# A nanobody on a PLAT domain: reading an interface one substitution at a time

The target is a PLAT domain-containing protein from *Acetivibrio straminisolvens*, and the sequence used here may be one domain of it. The binder is a nanobody, a single antibody domain of 121 residues. Every structure and every verdict on binding below was computed, and none was measured at the bench. Residues of both proteins are numbered sequentially along the chains shown, not by an antibody scheme.

Target sequence: MDNFINRDEGLGICRLQVVIKTSNDLWSGTDDNVYMEIKFDDGEHKVYLNTDWHNDFERGDVDTFNINLPRRVQKSSIKSFEFYKKGSDDWKIEWIKISDIETGEVLCYEQGINRKLNLSGERVVISSGYWNDPV

Starting nanobody: QVQLVESGGGLVQAGGSLRLSCAASGFIPRKSQTHWYRQAPGKEREWVAAINYSGGSIHYADSVKGRFTISRDNAKNTVYLQMNSLKPEDTAVYYCNVDLIDENGFVDEYWGQGTQVTVSS

Predicted starting complex, target first:
Amino acid sequence: MDNFINRDEGLGICRLQVVIKTSNDLWSGTDDNVYMEIKFDDGEHKVYLNTDWHNDFERGDVDTFNINLPRRVQKSSIKSFEFYKKGSDDWKIEWIKISDIETGEVLCYEQGINRKLNLSGERVVISSGYWNDPV
Amino acid sequence: QVQLVESGGGLVQAGGSLRLSCAASGFIPRKSQTHWYRQAPGKEREWVAAINYSGGSIHYADSVKGRFTISRDNAKNTVYLQMNSLKPEDTAVYYCNVDLIDENGFVDEYWGQGTQVTVSS
């Protein structure tokens, strides 16, 4: 076998796709500012989830966000993805899917959330228990 | 680095008015958003109002709508909260919160130390 496979290239994550489904239920959408917080072993990044071209998070919407991390990180260093908003609207999330754009790997897919986020500062938290590397 | 200083809190009778200020030190870019929060003793911090940099987007919690007005003066790097028709349930520490949003959507978040508002009946 004359091929060398460089396993260090593309290891870890630097580009995330975040896809969020807002519930079809009446009054599920929001105009509030929506954020994702990515927590790591040694820090966090907060990301504003809006697009300039759409009313994001309307009732029944599927919204897609492509996030470029400041640097490549190991999957195991990501502890949680946390979603919250600032404002007084209710926002009811149906599901969230997060993928590594470069590999197509689905990191997590939380279905049936069906939680309202409101003034209470509630968060949808997706913890990293699923991100341990396979043996 | 940005620092935020709230001022204008105090003791006021029900039905009275106060004007809070949130003065920022340092550069506030055009892609920024300012929020007021409040926290009563023993309660979770509660969102009150928000304004974007241009003043073109303004939002209020239902509990304060019609009584509070948020505004800004970008020449002074200051956001104001005019509070009218104050009620005892408005008693809280009021916090200024600023999100600086970069071209990639990453947020650098700042909080002030808070200013006490006490509304007596």

In the starting model, the nanobody's CDR3 did most of the work. Its G105 and V107 formed backbone-to-backbone hydrogen bonds with Y48 and K46 of the target, both on a strand, and the V107 side chain lay against target residues Y35, K46, V47 and Y48. Binder residue F106 reached a patch made of target H45, V47, N68 and P70, while I101 rested on target Y48.

The target also offers two lysines here, K46 and K86. Binder E109 formed salt bridges with both, and binder D99 formed one with K86 while also hydrogen-bonding to target Y35. Nearby, binder N97 hydrogen-bonded to K86, and H35 and W47 lay against it. From CDR1, binder Q33 hydrogen-bonded to target N33, Y35 and Y48.

Each candidate below was built on the parent, meaning the best design so far, and was compared with it.

## 1. Candidate F106→L

F106 sits in CDR3, where its aromatic ring touched target H45, V47, N68 and P70. The substitution put a smaller, non-aromatic but still hydrophobic side chain there.

The candidate was predicted to be tolerated, ranking level with the parent, and the starting design remained the parent. In the model L106 kept only its contact with P70. Retained hydrophobicity may have offset some of the lost contact area, though the contacts alone would have suggested a cost.

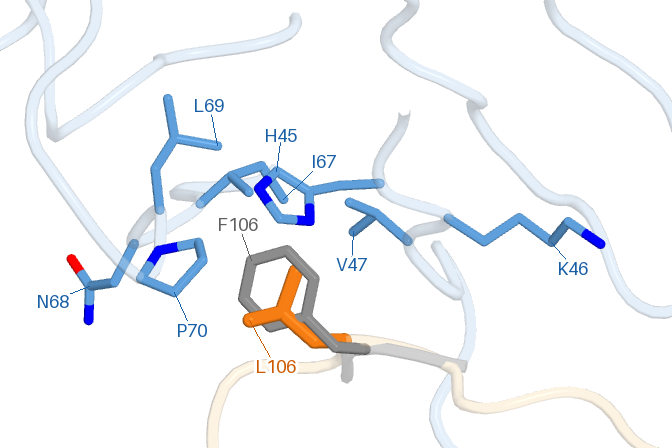
Close-up of F106→L, with the old side chain in gray, the new one in orange and target residues H45, K46, V47, I67, N68, L69 and P70 in blue. Here and below, any dashes link polar atoms that lie close in one sampled model; the description keeps to bonds found in a majority of the models.

## 2. Candidate G105→N

G105, the CDR3 neighbor of F106, has no side chain. It met the target only through its backbone, in a hydrogen bond with the backbone of Y48. Asparagine added a small polar side chain.

This candidate ranked higher than the starting design and became the new parent, so N105 was carried forward. The backbone hydrogen bond to Y48 survived, and N105 now also made side-chain contact with Y48. That extra contact is the likely source of the predicted gain.

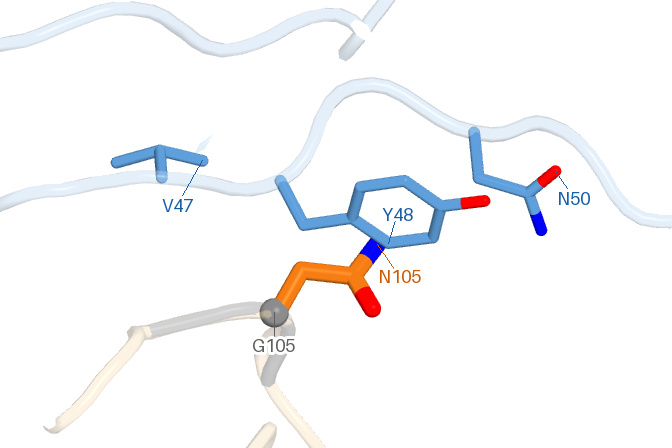
Close-up of G105→N, with target residues V47, Y48 and N50.

## 3. Candidate F106→W

In the new parent, F106 touched target L69 as well as H45, V47, N68 and P70. Tryptophan is larger, still aromatic, and able to donate a hydrogen bond.

By the score, the candidate was neither superior nor inferior, and the parent stayed in place. W106 kept contact with H45, N68, L69 and P70, lost V47, and gained hydrogen bonds to H45 and to the backbone of N68. The new polar contacts may simply have balanced what was lost.

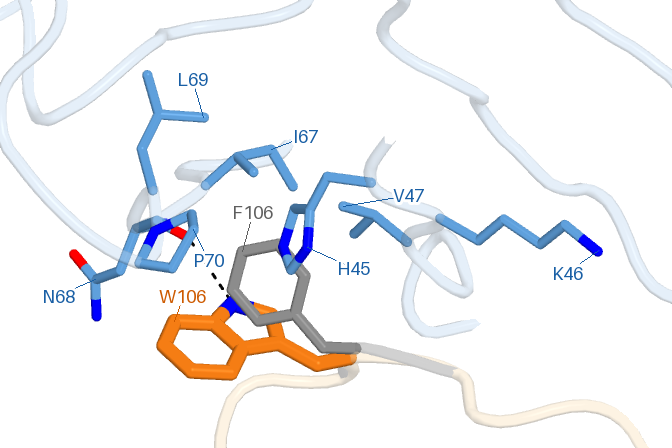
Close-up of F106→W, with target residues H45, K46, V47, I67, N68, L69 and P70.

## 4. Candidate F106→L, beside N105

The leucine substitution was repeated, this time in the parent carrying N105. The phenylalanine it replaced touched the same five target residues as before: H45, V47, N68, L69 and P70.

The prediction again separated candidate and parent by too little to matter, and F106 stayed. As in the first candidate, L106 touched only P70. The modelled contacts do not explain why so large a loss cost so little.

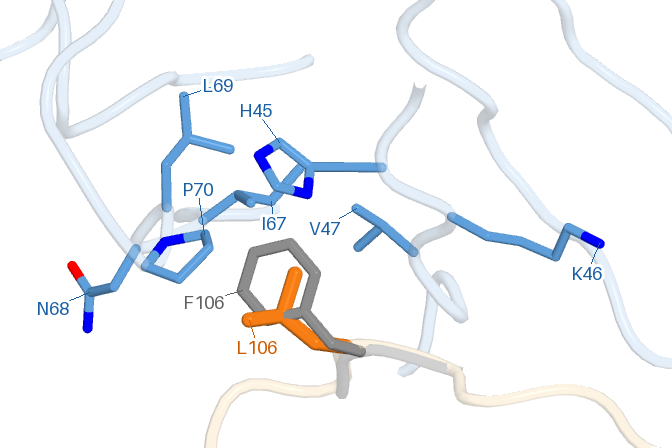
Close-up of F106→L in the parent carrying N105, with target residues H45, K46, V47, I67, N68, L69 and P70.

## 5. Candidate I101→Y with F106→D

Two CDR3 positions changed together. I101 had rested on target Y48, and F106 had covered H45, V47, N68, L69 and P70. The first substitution introduced a larger aromatic side chain with a hydroxyl group, the second a short, negatively charged one.

The pair came out about even with the parent, which was kept. Y101 held no lasting contact with the target, while D106 touched and hydrogen-bonded to H45 alone. Elsewhere, binder E46 and W47 gained contacts with target L119, which may have compensated in part. Because the substitutions were made together, their separate effects remain unknown.

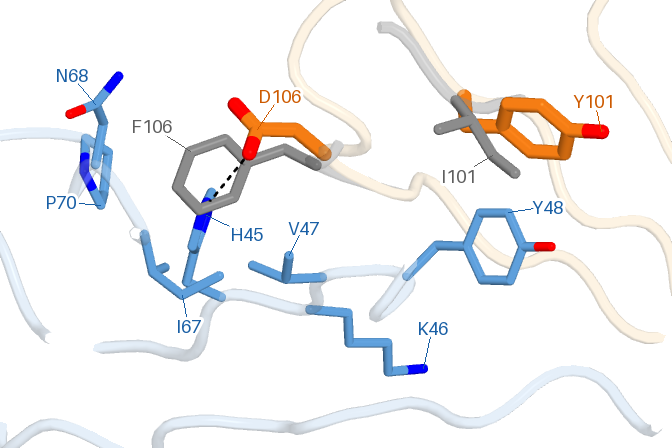
Close-up of I101→Y and F106→D, with target residues H45, K46, V47, Y48, I67, N68 and P70.

## 6. Candidate N105→I

N105 made a backbone hydrogen bond with target Y48 and touched it with its side chain. Isoleucine replaced the polar side chain with a branched, hydrophobic one.

The candidate was predicted to bind far more weakly than the parent, so N105 remained. The model did not place I105 reliably enough for its contacts to be read. A plausible inference is that a bulky hydrophobic side chain suits this position poorly.

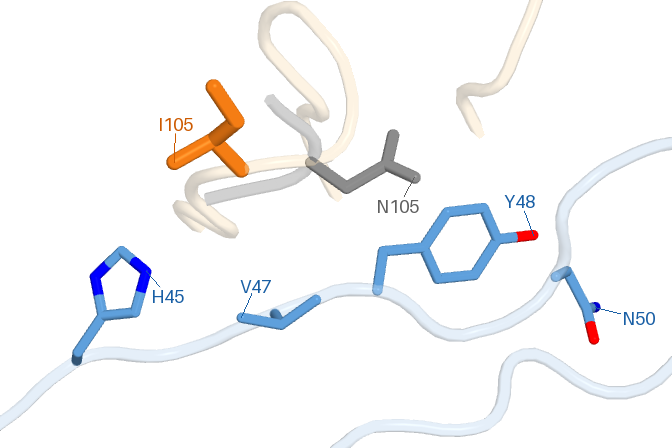
Close-up of N105→I, with target residues H45, V47, Y48 and N50.

## 7. Candidate N105→D

The same asparagine, with the same two interactions with Y48, was exchanged for aspartate. The two side chains are close in size, but aspartate carries a negative charge.

This candidate came out behind the parent in the prediction, and the parent was retained. D105 nevertheless kept both the backbone hydrogen bond and the side-chain contact with Y48. The contacts therefore do not explain the drop. The added charge is the obvious chemical difference, but how it would do harm is not visible in the model.

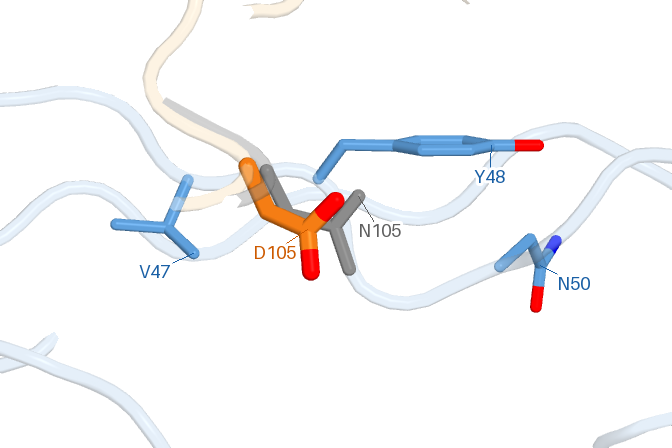
Close-up of N105→D, with target residues V47, Y48 and N50.

## 8. Candidate H35→P

H35 belongs to CDR1, and its side chain lay against target K86. Proline is smaller, and its ring restricts the backbone.

The substitution was predicted to be severely damaging, and H35 was kept. P35 had no lasting contact with the target. Losing the contact with K86 probably contributed, and proline's rigidity may also have disturbed the loop.

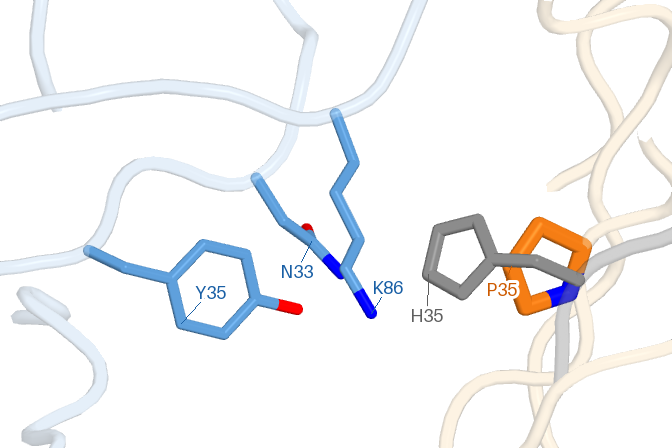
Close-up of H35→P, with target residues N33, Y35 and K86.

## 9. Candidate N97→L with N105→D

This candidate paired the aspartate at 105 with a change elsewhere in CDR3. N97 hydrogen-bonded to target K86, and N105 held Y48 through its backbone and side chain. Leucine at 97 is hydrophobic and cannot form a side-chain hydrogen bond.

The pair ranked lower than the parent, which did not change. L97 still touched K86, but without the hydrogen bond. D105 kept its contacts with Y48, and binder E109 additionally touched K46. N105→D had already ranked lower alone, so it may account for the result, and the effect of N97→L cannot be isolated.

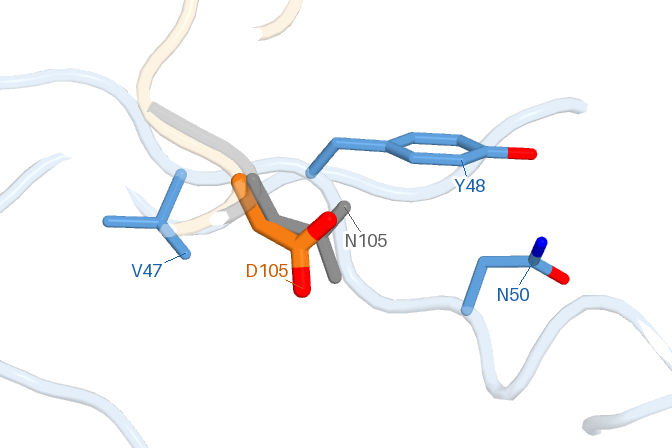
Close-up of N105→D from the paired candidate, with target residues V47, Y48 and N50.

## 10. Candidate H59→Y

H59 is in CDR2, and in the parent it had no lasting contact with the target. Tyrosine offered a larger aromatic side chain.

The swap was predicted to be tolerated, with no real change in rank, and H59 stayed. Y59 made only a marginal contact with target D31. So slight an interaction would be expected to contribute little.

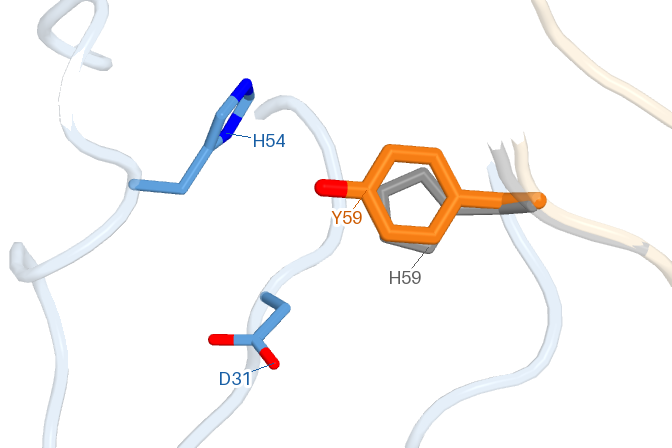
Close-up of H59→Y, with target residues D31 and H54.

## 11. Candidate D99→R

D99, in CDR3, formed a salt bridge with target K86 and both touched and hydrogen-bonded to target Y35. Arginine reversed the charge and lengthened the side chain.

By the score this candidate was far inferior, and the parent kept D99. No reliable placement of R99 emerged, so its contacts cannot be described. The likely reason is charge: a positive side chain facing a lysine would be repelled where aspartate had been attracted.

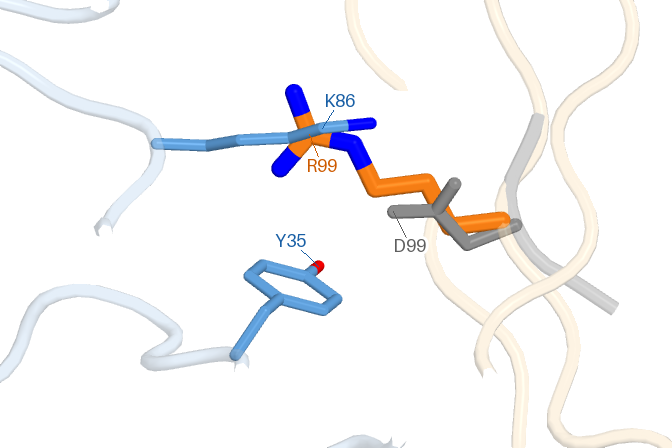
Close-up of D99→R, with the variant laid onto the earlier design's pose and target residues Y35 and K86 shown.

## 12. Candidate V107→I

V107 lay against target Y35, K46, V47 and Y48, and its backbone hydrogen-bonded with that of K46. Isoleucine is also branched and hydrophobic, only slightly larger.

Candidate and parent were predicted to be equals, so valine was retained. I107 preserved the backbone bond and every side-chain contact except V47. Nearby, N105 gained a side-chain hydrogen bond to the backbone of Y48, while D99 lost its side-chain packing against Y35. The close match in size and character probably explains the tolerance.

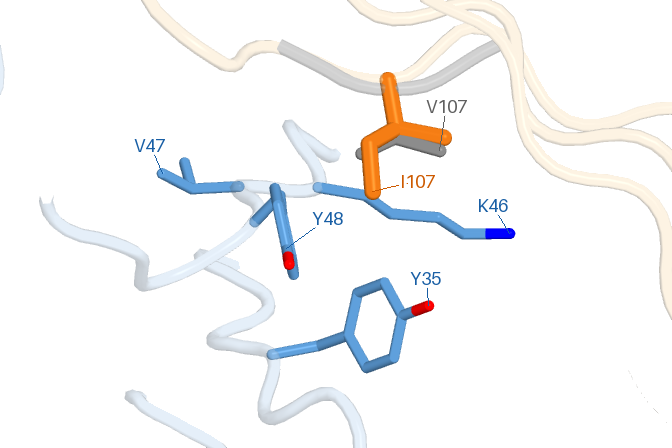
Close-up of V107→I, with target residues Y35, K46, V47 and Y48.

## 13. Candidate Q33→W with N97→D

One substitution fell in CDR1 and the other in CDR3. Q33 hydrogen-bonded to target N33, Y35 and Y48 and also touched Y48, while N97 hydrogen-bonded to K86. Tryptophan brought a large aromatic side chain, and aspartate a negative charge.

The pair came out ahead of the parent in the prediction. It became the new parent, carrying W33 and D97 along with N105. W33 rested against target N33 and kept a hydrogen bond to Y48, giving up those to N33 and Y35. D97 formed a salt bridge with K86. Opposite charges make D97 a reasonable contributor, but the gain belongs to the pair, since neither substitution was tested alone.

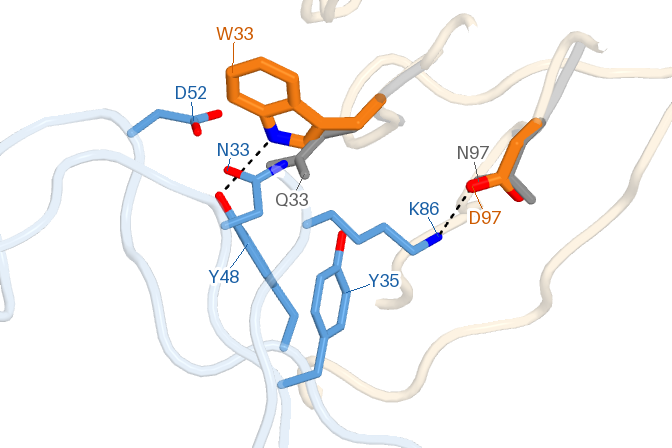
Close-up of Q33→W and N97→D, with target residues N33, Y35, Y48, D52 and K86.

## 14. Candidate V107→W

V107 still touched target Y35, K46, V47 and Y48 and kept its backbone bond with K46. Tryptophan is hydrophobic too, but far larger than valine.

The candidate ranked far lower than the parent, and V107 stayed. On paper W107 looked well connected: it kept all the old contacts and added Y84 and K86. Around it, however, E109 lost its salt bridge with K46 and F106 lost contact with L69, although D99 gained packing against K86. The side chain was probably too large for its surroundings, which would fit the tolerance of isoleucine.

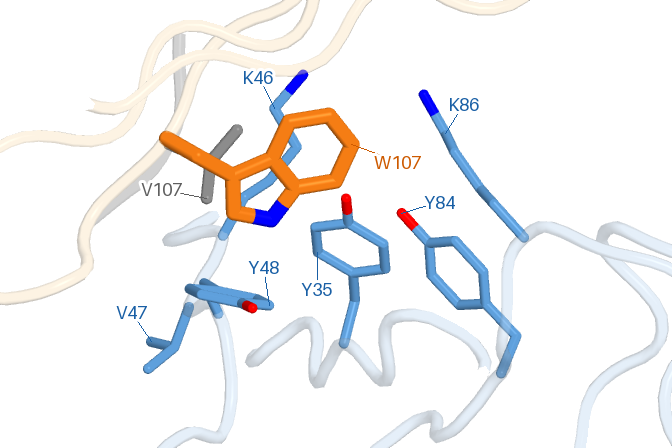
Close-up of V107→W, with target residues Y35, K46, V47, Y48, Y84 and K86.

## 15. Candidate F106→Y

F106 continued to cover target H45, V47, N68, L69 and P70. Tyrosine kept the aromatic ring and added a hydroxyl group.

The score put this candidate on a par with the parent, which remained unchanged. Y106 kept its contacts with H45, V47, N68 and P70, lost L69, and gained a hydrogen bond to the backbone of N68. With most of the contact surface preserved, a small difference is unsurprising.

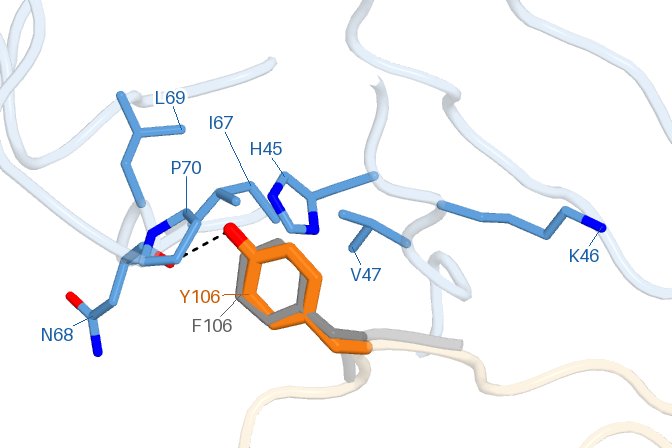
Close-up of F106→Y, with target residues H45, K46, V47, I67, N68, L69 and P70.

## 16. Candidate D99→L

D99 again formed its salt bridge with K86 and its hydrogen bond and side-chain contact with Y35. Leucine removed the charge and replaced it with a hydrophobic side chain.

The substitution was predicted to be tolerated, without a meaningful shift in rank, and D99 was kept. L99 lay against both Y35 and K86. In addition, binder Y37 gained a hydrogen bond to K86 and binder K31 touched Y48. These contacts may have made up for the lost salt bridge, and a neutral leucine would not repel K86 as arginine would.

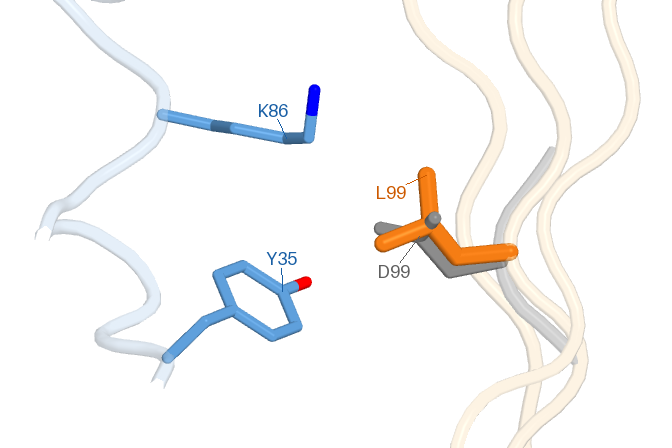
Close-up of D99→L, with target residues Y35 and K86.

## 17. Candidate S57→N

S57, in CDR2, had no lasting contact with the target. Asparagine is somewhat larger and also polar.

The prediction found no clear difference, and the parent stood. N57 had no lasting contact either, which is consistent with so flat a result.

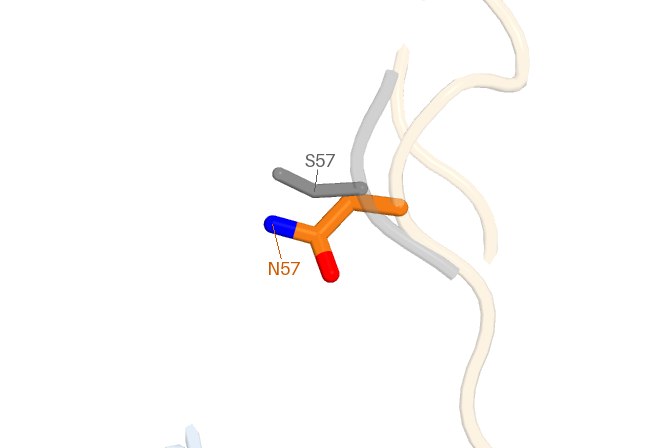
Close-up of S57→N, with no target residue close enough to be drawn.

## The final design

The best design was the parent carrying Q33→W, N97→D and G105→N. It was predicted to bind far more tightly than the starting nanobody, and its interface was modelled with confidence.

Final nanobody: QVQLVESGGGLVQAGGSLRLSCAASGFIPRKSWTHWYRQAPGKEREWVAAINYSGGSIHYADSVKGRFTISRDNAKNTVYLQMNSLKPEDTAVYYCDVDLIDENNFVDEYWGQGTQVTVSS

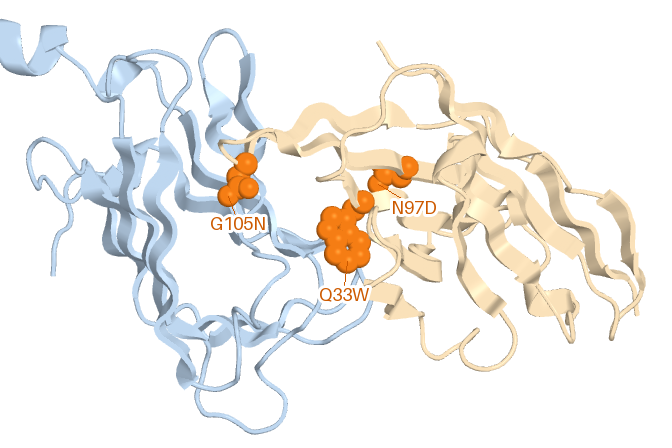
The whole final complex, with the target in pale blue, the binder in pale orange and the side chains that differ from the start as orange spheres.

## What this target wants from a binder

The predictions favor a CDR3 that pairs its backbone with target K46 and Y48 and places compact side chains along that strand. At 107, valine or isoleucine fits, while tryptophan is best avoided. At 105, asparagine is preferred over glycine, aspartate and especially isoleucine.

Around target K86, they favor acidic or neutral side chains over basic ones. At 99, aspartate and leucine ranked alike and arginine fared far worse. Aspartate at 97 and tryptophan at 33 are promising, but only as a pair. H35 is worth keeping against K86, and proline there should be avoided. E109, which bridges K46 and K86, was never varied, so its importance is inferred from its contacts.

Position 106 is more forgiving than its many contacts suggest. Phenylalanine, leucine, tyrosine and tryptophan all ranked about level, as did aspartate when paired with tyrosine at 101. The single substitutions tried at 57 and 59 in CDR2 found little to hold and changed little. The broader lesson is that counting contacts is not enough: charge, size and the surrounding side chains all need to be weighed.